# Fitting a helical minibinder to a sesame protein

How do you cover exposed aromatic and aliphatic side chains when arginines, lysines and histidines sit among them? Burying nonpolar surface is usually favorable, but burying a polar group without a partner is costly. That is the problem at this mostly helical site on a reverse transcriptase zinc-binding domain-containing protein from Sesamum. The structures below, and the binding outcomes drawn from their interfaces, are all computed, not measured.

Target sequence, possibly one domain of the protein: MFHPPGPKAGWSSLLLGAFKIPHHRFILWLAILGKLATLDKPWLHHLGTSCVLCSAATLESHDHLFFLCPFASSCLCEVQRLVRFHWPYRNWVTSVHWAARRWRGKHVVNASFRALLASLVYHVWQERNARAL

Starting 91-residue minibinder: SLSARQRRLMRRVMKGMSKEQIIEALEAAKVMFAIKGEDEDAIDEVLKIVKKSDGKSAEELEKEVEKVLKKYGVDEMDMEMVAETAVAVAQ

Folding the sequences together gives this model.
């Protein structure tokens, strides 16, 4: 059974607070644009190409990193369960456009989706950077 | 506001993008506005400016884009990021 993320622990406010940090917003902007320095970029191939978050040795693209990777997928799965939301696409750009249409407005459910997307992107990117150093 | 390093990075990542790719990037930026609760109609007006941008300098485009974003009360950092994306069409 889904329990809404309302006043329990105040986590929705915590997630929105993290989004207020300018560096977090900048990272999210780059992710939305598909312009994070993922290892699938040709000028980065000398650093390796495989995702460091999972054991699948799969190319590190935005699609893999934020959607298909088992690490990111498990985080996304928990979010989807909490808000009774099913992510309908396996392509990052298409999913971003879908999210822009679906999560419009000020309804608490849509605000929760927005906060959780921002938090997911930042968490995944921070963990990837911590491992790749 | 964006730091000088962040602005240089934005310009670098936008370099070589086609007008169509810039339009797609601005459409995707609506997610950022939706997440922050800013009015997505501001992006639609910026898209109109970009689509009619032939012959305009980056400075002209920047001025037009910032005027629209200020009208909608867009946050300064978001305004800078949208403007850097939109003016790339003139490069």
């Amino acid at each position: 059974m889904f329990h809404p993320p309302g006043p329990k622990a105040g986590w929705s406010s915590l997630l929105l607070g993290a989004f207020k940090i300018p560096h977090h917003r900048f990272i999210l902007w780059l992710a939305i644009l598909g312009k994070l320095a993922t290892l699938d970029k040709p000028w980065l191939h000398h650093l390796g190409t495989s995702c460091v978050l999972c054991s699948a040795a799969t190319l590190e693209s935005h699609d893999h990193l934020f959607f298909l990777c088992p690490f990111a997928s498990s985080c996304l799965c928990e979010v989807q369960r909490l808000v009774r939301f099913h992510w309908p696409y396996r392509n990052w750009v298409t999913s971003v456009h879908w999210a822009a249409r679906r999560w419009r407005g000020k309804h608490v459910v849509n605000a929760s989706f927005r906060a959780l997307l921002a938090s997911l992107v930042y968490h995944v990117w921070q963990e990837r950077n911590a491992r790749a150093l | 506001s964006l730091s000088a390093r962040q602005r240089r990075l934005m310009r670098r990542v936008m370099k070589g993008m086609s007008k169509e790719q810039i339009i797609e990037a601005l459409e995707a930026a609506k997610v950022m506005f939706a997440i922050k609760g800013e009015d997505e109609d501001a992006i639609d007006e910026v898209l109109k400016i970009v689509k009619k941008s032939d012959g305009k300098s980056a400075e002209e485009l920047e001025k037009e884009v910032e005027k629209v974003l200020k009208k909608y009360g867009v946050d300064e950092m978001d305004m800078e990021m949208v403007a850097e994306t939109a003016v790339a069409v003139a490069q």

Each step changes the binder and is compared with the template, meaning the best design so far.

## 1. Q6M/E40D/M77S

The binder's Gln6, Glu40 and Met77 rest against the target's Phe26, Arg104 and Pro22, respectively. This variant ranks lower, and the starting design remains the template. No reliable bound arrangement emerges. Shortening two contacting side chains may contribute, but the three changes cannot be separated.

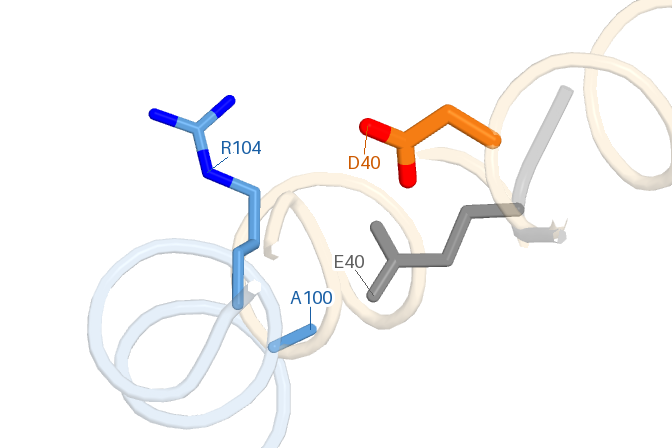
E40D overlaid on the template's pose near target Ala100 and Arg104, with the old side chain gray, the new one orange and target residues blue. Each close-up shows one of several predicted models, with close polar atoms joined by dashes; only those that persist from model to model count as bonds in the text.

## 2. Q6E/K36T/D78S

Binder Gln6 touches target Phe26, while Lys36 puts a positive charge near target Arg25, and Asp78 forms a salt bridge with that arginine. Predicted affinity rises, and all three changes enter the template.

Glu6 keeps its Phe26 contact and hydrogen-bonds to target His23. Thr36 meets Arg25 without charge repulsion, though Ser78 only grazes it. Binder Ile35 also shifts from target Phe19 to Leu28 and Val96. Relieved repulsion and the new hydrogen bond plausibly outweigh the lost salt bridge.

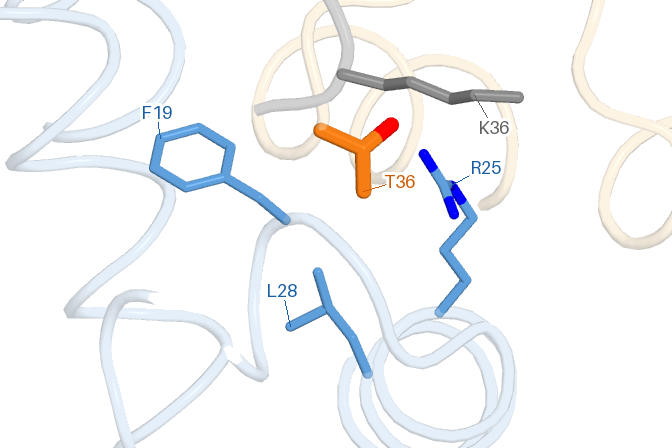
K36T beside target Phe19, Arg25 and Leu28.

## 3. A28W

Ala28, in the binder's second helix, lies against target Leu33. Tryptophan here is a predicted loss and is dropped. The binder no longer has a convincing placement, probably because an indole ring needs more room than this gap offers.

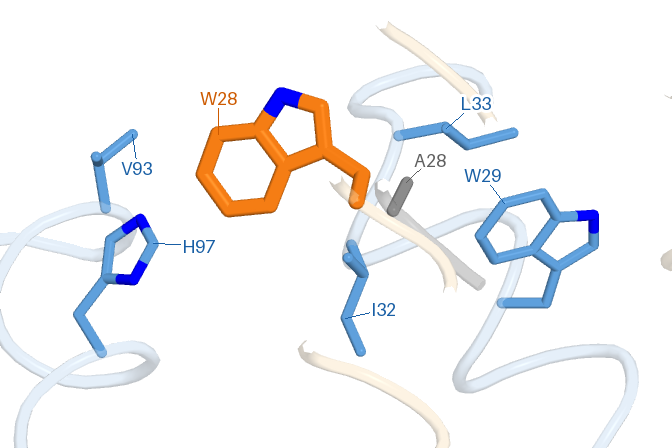
A28W among target Trp29, Ile32, Leu33, Val93 and His97.

## 4. V13I/V65A/V87A

Val13, in the binder's first helix, touches target Lys35, whereas Val65 and Val87 make no consistent target contact. The modelled interaction gets stronger, making this the new template.

Ile13 keeps Lys35 and reaches target Leu30, and binder Ser78 gains a hydrogen bond to target Arg25, although helix 2 gives up some nonpolar contacts. Isoleucine's extra carbon is the most direct explanation, but the alanines could act indirectly.

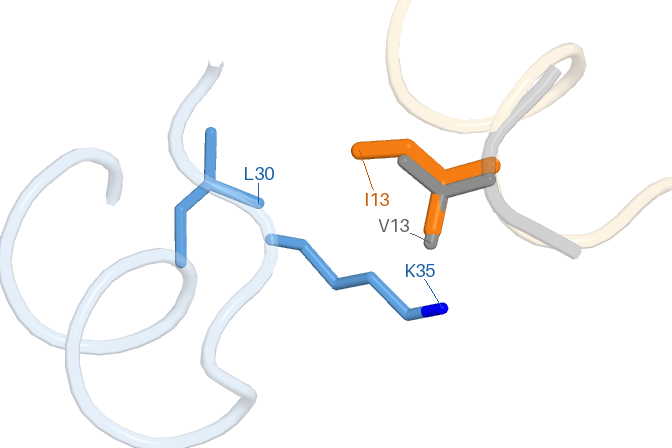
V13I with target Leu30 and Lys35.

## 5. L2Y/A29V/V31L

Binder Leu2 touches target Phe26. On helix 2, Ala29 meets target Trp29, and Val31 sits against target Ile32, Val96 and His97. Enlarging all three is predicted to be harmful, so the template stays.

Each keeps its partners, and Tyr2 adds target Pro22. However, target Arg25 loses its hydrogen bond from binder Thr36 and its packing with Asp75 and Met81. The added bulk may shift the binder enough to disturb that cluster.

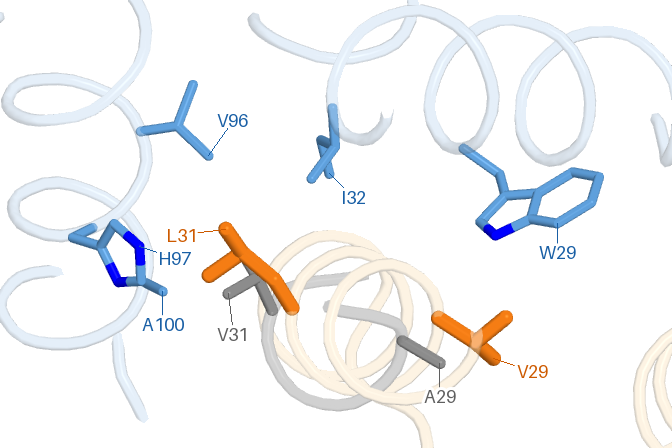
V31L and A29V near target Trp29, Ile32, Val96, His97 and Ala100.

## 6. A25V/A34E/M77E

Binder Ala25 skims target Trp29 and Leu33. Ala34 touches target Ala100 and hydrogen-bonds through its backbone to target Arg114, while Met77 covers target Pro22 and His23. Predicted affinity falls sharply, and nothing is kept.

Val25 settles against Leu33, but Glu34 lacks the Arg114 bond, Glu77 loses His23, and binder Ile13 leaves target Leu30. Neither glutamate gains a salt bridge, suggesting that these charges shed water without compensation.

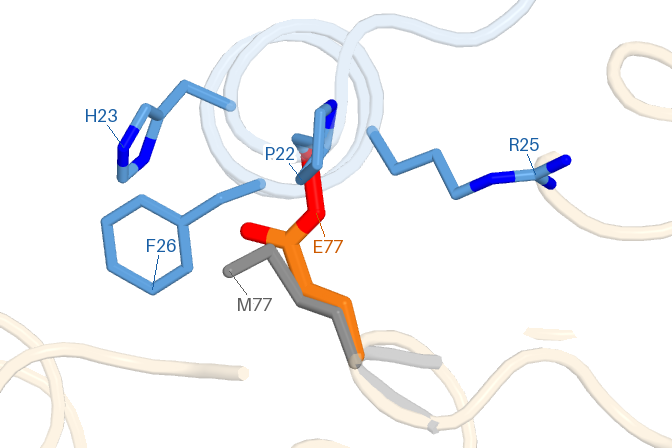
M77E beside target Pro22, His23, Arg25 and Phe26.

## 7. A25I/I35Q/E40K

Binder Ala25 lies at the edge of target Trp29 and Leu33. Ile35 contacts target Leu28, Ala100 and Arg114, and Glu40 forms a salt bridge with target Arg104. The combination ranks far lower and is discarded.

There is no dependable complex to inspect. A polar amide in a hydrophobic patch and a lysine facing an arginine are both plausible causes.

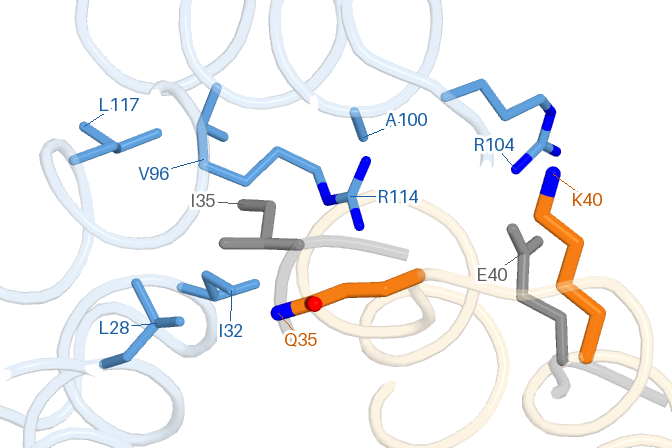
I35Q and E40K overlaid on the template's pose, with target residues including Leu28, Ala100, Arg104 and Arg114.

## 8. M32F

In the template, Met32 on binder helix 2 contacts only target Trp29. Phenylalanine brings a large predicted gain and is carried forward.

The ring nestles among target Arg25, Leu28, Trp29 and Ile32. Nearby, binder Ile35 regains target Val96 and Ala99, and Thr36 picks up target Phe19 while losing its Arg25 hydrogen bond. Because the change stands alone, it earns the credit. A flat, rigid ring probably fills this hollow better than flexible methionine.

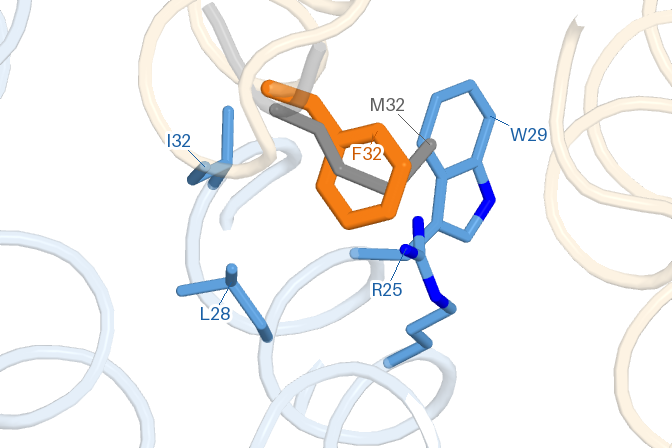
M32F among target Arg25, Leu28, Trp29 and Ile32.

## 9. E6N/V31P/E40D

Binder Glu6 hydrogen-bonds to target His23, Val31 touches target Ile32, Val96 and His97, and Glu40 pairs with target Arg104. The result is a large predicted loss, leaving the template unchanged.

The binder's placement becomes uncertain. Proline is the chief suspect, since it lacks the backbone NH that helix 2 would use, but both shortened polar side chains may also miss their partners.

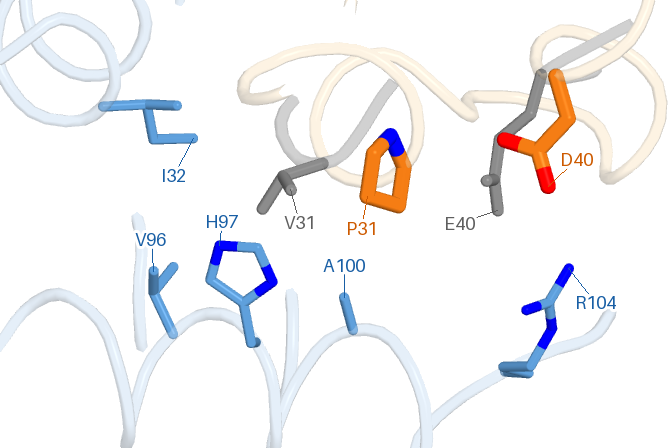
V31P and E40D overlaid on the template's pose near target Ile32, Val96, His97, Ala100 and Arg104.

## 10. A28S

Binder Ala28 now makes only glancing contact with target Ile32 and Leu33. Serine is predicted to be harmless, ranking about the same, and is not adopted. It brushes the same residues, although binder Ile35 loses target Val96. Unlike tryptophan, serine seems small enough to fit.

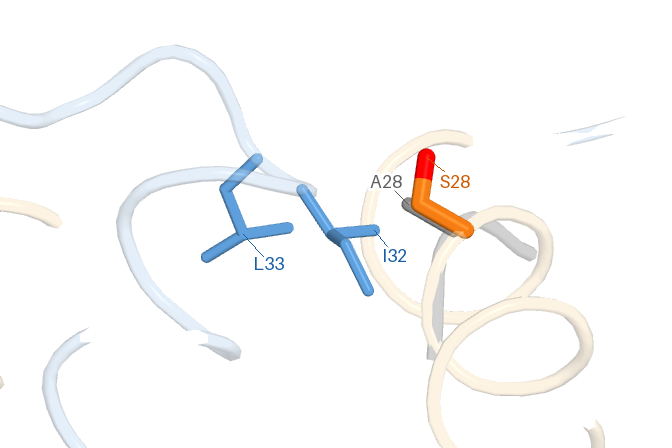
A28S next to target Ile32 and Leu33.

## 11. I35V

Binder Ile35 sits among target Phe19, Leu28, Val96, Ala99 and Ala100, with its backbone bonded to Arg114. With valine the modelled interaction gets weaker, so isoleucine stays.

Val35 keeps the hydrogen bond and Leu28 and finds target Leu117, but loses the rest of the pocket. Binder Thr36 also leaves Phe19. Both side chains are hydrophobic and beta-branched, so the difference is probably reach.

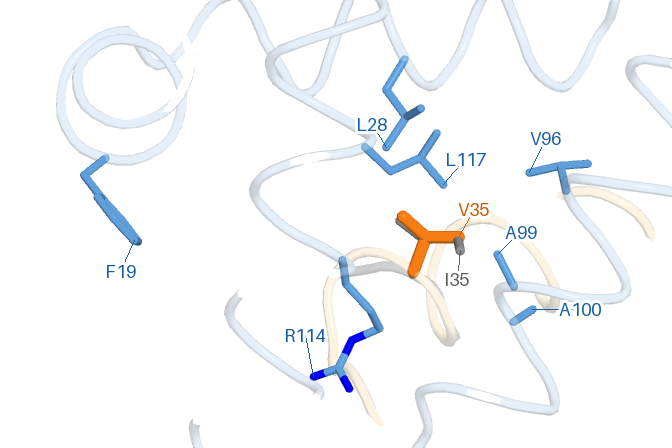
I35V with target Phe19, Leu28, Val96, Ala99, Ala100, Arg114 and Leu117.

## 12. I35P

Proline replaces the same binder isoleucine, which fills the pocket and hydrogen-bonds to target Arg114. Predicted affinity falls steeply, and the change is rejected. No trustworthy binding geometry results. Proline likely both underfills the pocket and distorts the helix that presents its backbone to the arginine.

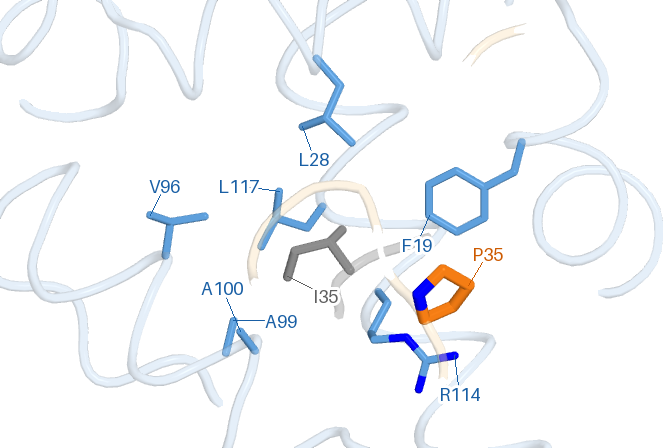
I35P overlaid on the template's pose, with target residues including Phe19, Leu28, Val96 and Arg114.

## 13. E6Q/F32I/T36F

Binder Glu6 bonds to target His23, Phe32 fills the hollow by target Trp29, and Thr36 touches target Phe19 and Arg25. This variant ranks far lower and is set aside.

Gln6 loses the hydrogen bond, the new isoleucine misses Arg25, and Phe36 trades Phe19 for target Leu28 and Ala118. Binder Ile35 slips off target Val96 and Ala99. Losing the ring at position 32 probably matters, given step 8, though the other changes may share the blame.

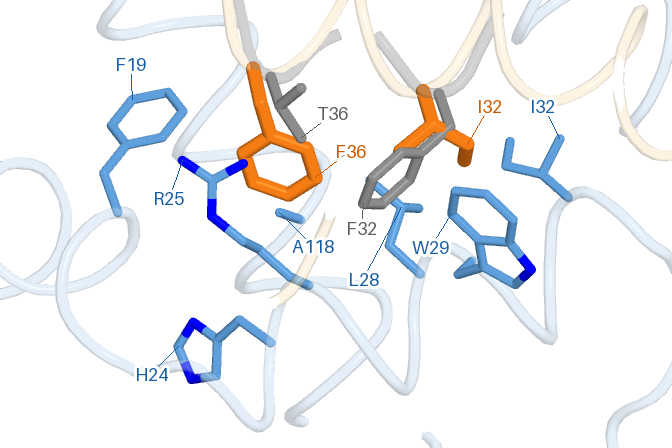
T36F and F32I near target Phe19, Arg25, Leu28, Trp29, Ile32 and Ala118.

## 14. A28G/E38Q/S78P

Binder Ala28 lightly brushes target Ile32 and Leu33. Loop residue Glu38 forms a salt bridge with target Arg25, and Ser78 in helix 5 hydrogen-bonds to it. Together the changes are predicted to be harmful, and the template holds.

Gln38 and Pro78 scarcely reach the arginine, Gly28 makes little contact, and binder Ile35 and Thr36 lose some packing. Removing the arginine's polar partners is a likely cost, and glycine and proline may also loosen their helices.

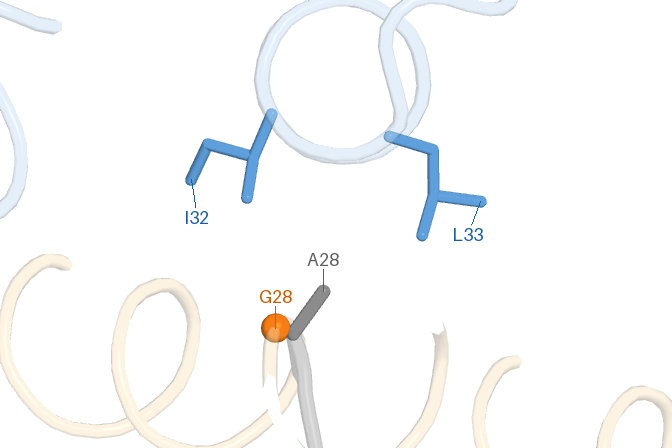
A28G beside target Ile32 and Leu33.

## 15. L9R/A28V/D75Y

Binder Leu9 lies on target Phe26, Ala28 grazes target Ile32 and Leu33, and Asp75 forms a salt bridge with target Arg25. Predicted affinity is essentially unchanged, so the template is retained.

Arg9 keeps Phe26 and hydrogen-bonds to the backbone of target Lys35, while Val28 fits more closely against its neighbors. Tyr75 touches Arg25 without the salt bridge, and binder Thr36 loses contact with that arginine. Gains and losses may cancel.

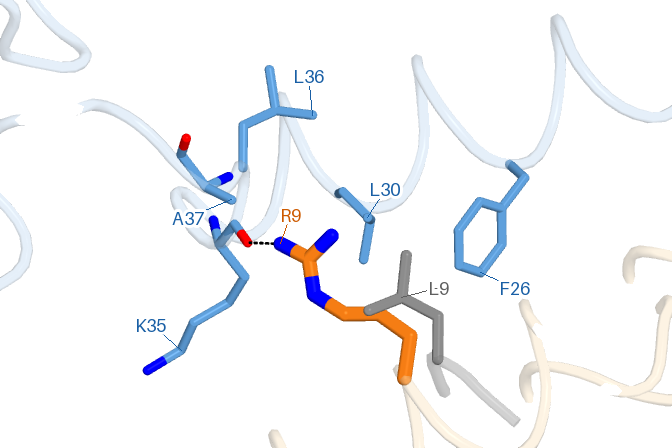
L9R with target Phe26, Leu30, Lys35, Leu36 and Ala37.

## 16. E6D/F32I/T85K

Binder Glu6 contacts target His23 and Phe26, Phe32 sits among target Arg25, Leu28, Trp29 and Ile32, and Thr85 just reaches Trp29. The modelled interaction gets much weaker, and none of these changes survives.

Without a well-defined complex, the cause is uncertain. Both variants carrying F32I fare badly, but both also alter Glu6, so neither isolates the ring's role.

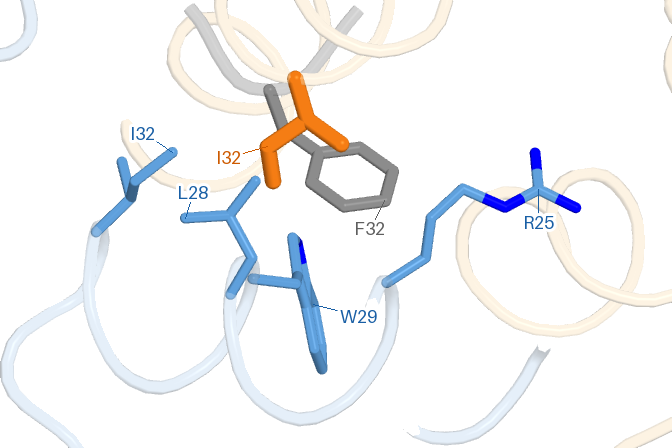
F32I among target Arg25, Leu28, Trp29 and Ile32.

## 17. E6A/V31I/M81Q

Binder Glu6 bonds to target His23, Val31 meets target Ile32, Val96 and His97, and Met81 in helix 5 spans target Arg25, Phe26 and Trp29. This set gives a large predicted loss and is not kept.

Ala6 loses the hydrogen bond, Gln81 retains only Trp29, and binder Ile35 leaves Val96. Ile31 keeps valine's partners, so positions 6 and 81 look the likelier causes.

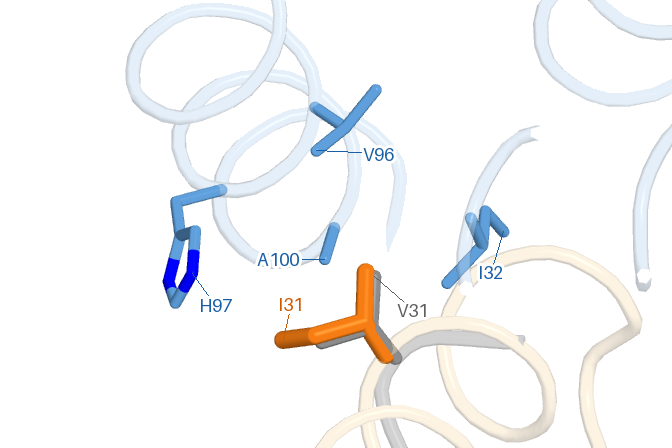
V31I near target Ile32, Val96, His97 and Ala100.

## What this target wants from a binder

The best design comes from step 8. It carries Q6E/V13I/M32F/K36T/V65A/D78S/V87A and ranks far higher than the start, with a confidently predicted interface.

Final sequence: SLSARERRLMRRIMKGMSKEQIIEALEAAKVFFAITGEDEDAIDEVLKIVKKSDGKSAEELEKEAEKVLKKYGVDEMSMEMVAETAAAVAQ

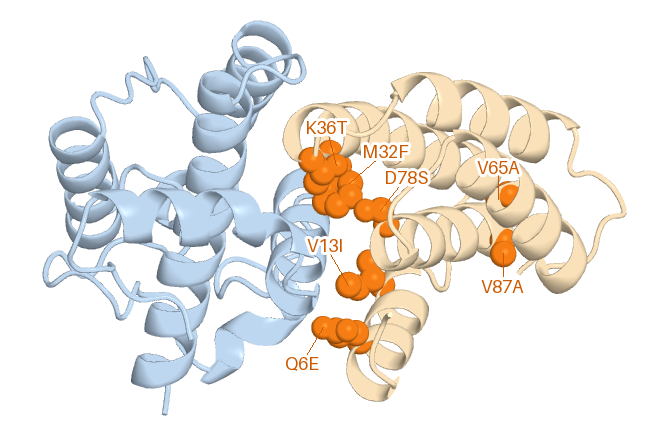
The final complex, with the target pale blue, the binder pale orange and side chains that differ from the start as orange spheres.

The predictions favor an intact helix 2 with closely fitted hydrophobic side chains. Single changes give the clearest evidence: phenylalanine at binder position 32 beside target Trp29, isoleucine at 35 in the pocket between target Phe19 and Val96, and a small residue at 28. Binder Val31, Ile13 and Met81 extend the nonpolar contact, while the backbones of Ala34 and Ile35 engage target Arg114.

Around that core, the predictions favor specific polar partners, although this evidence comes from combined changes. Binder Glu6 pairs with target His23 and Glu40 with target Arg104. Binder Glu38, Asp75 and Ser78 surround target Arg25, with neutral Thr36 alongside.

They disfavor proline in the contacting helices, tryptophan at binder position 28 and a shorter side chain at 35. More tentatively, they argue against lysines facing the target's arginines and against new carboxylates that find no charged partner.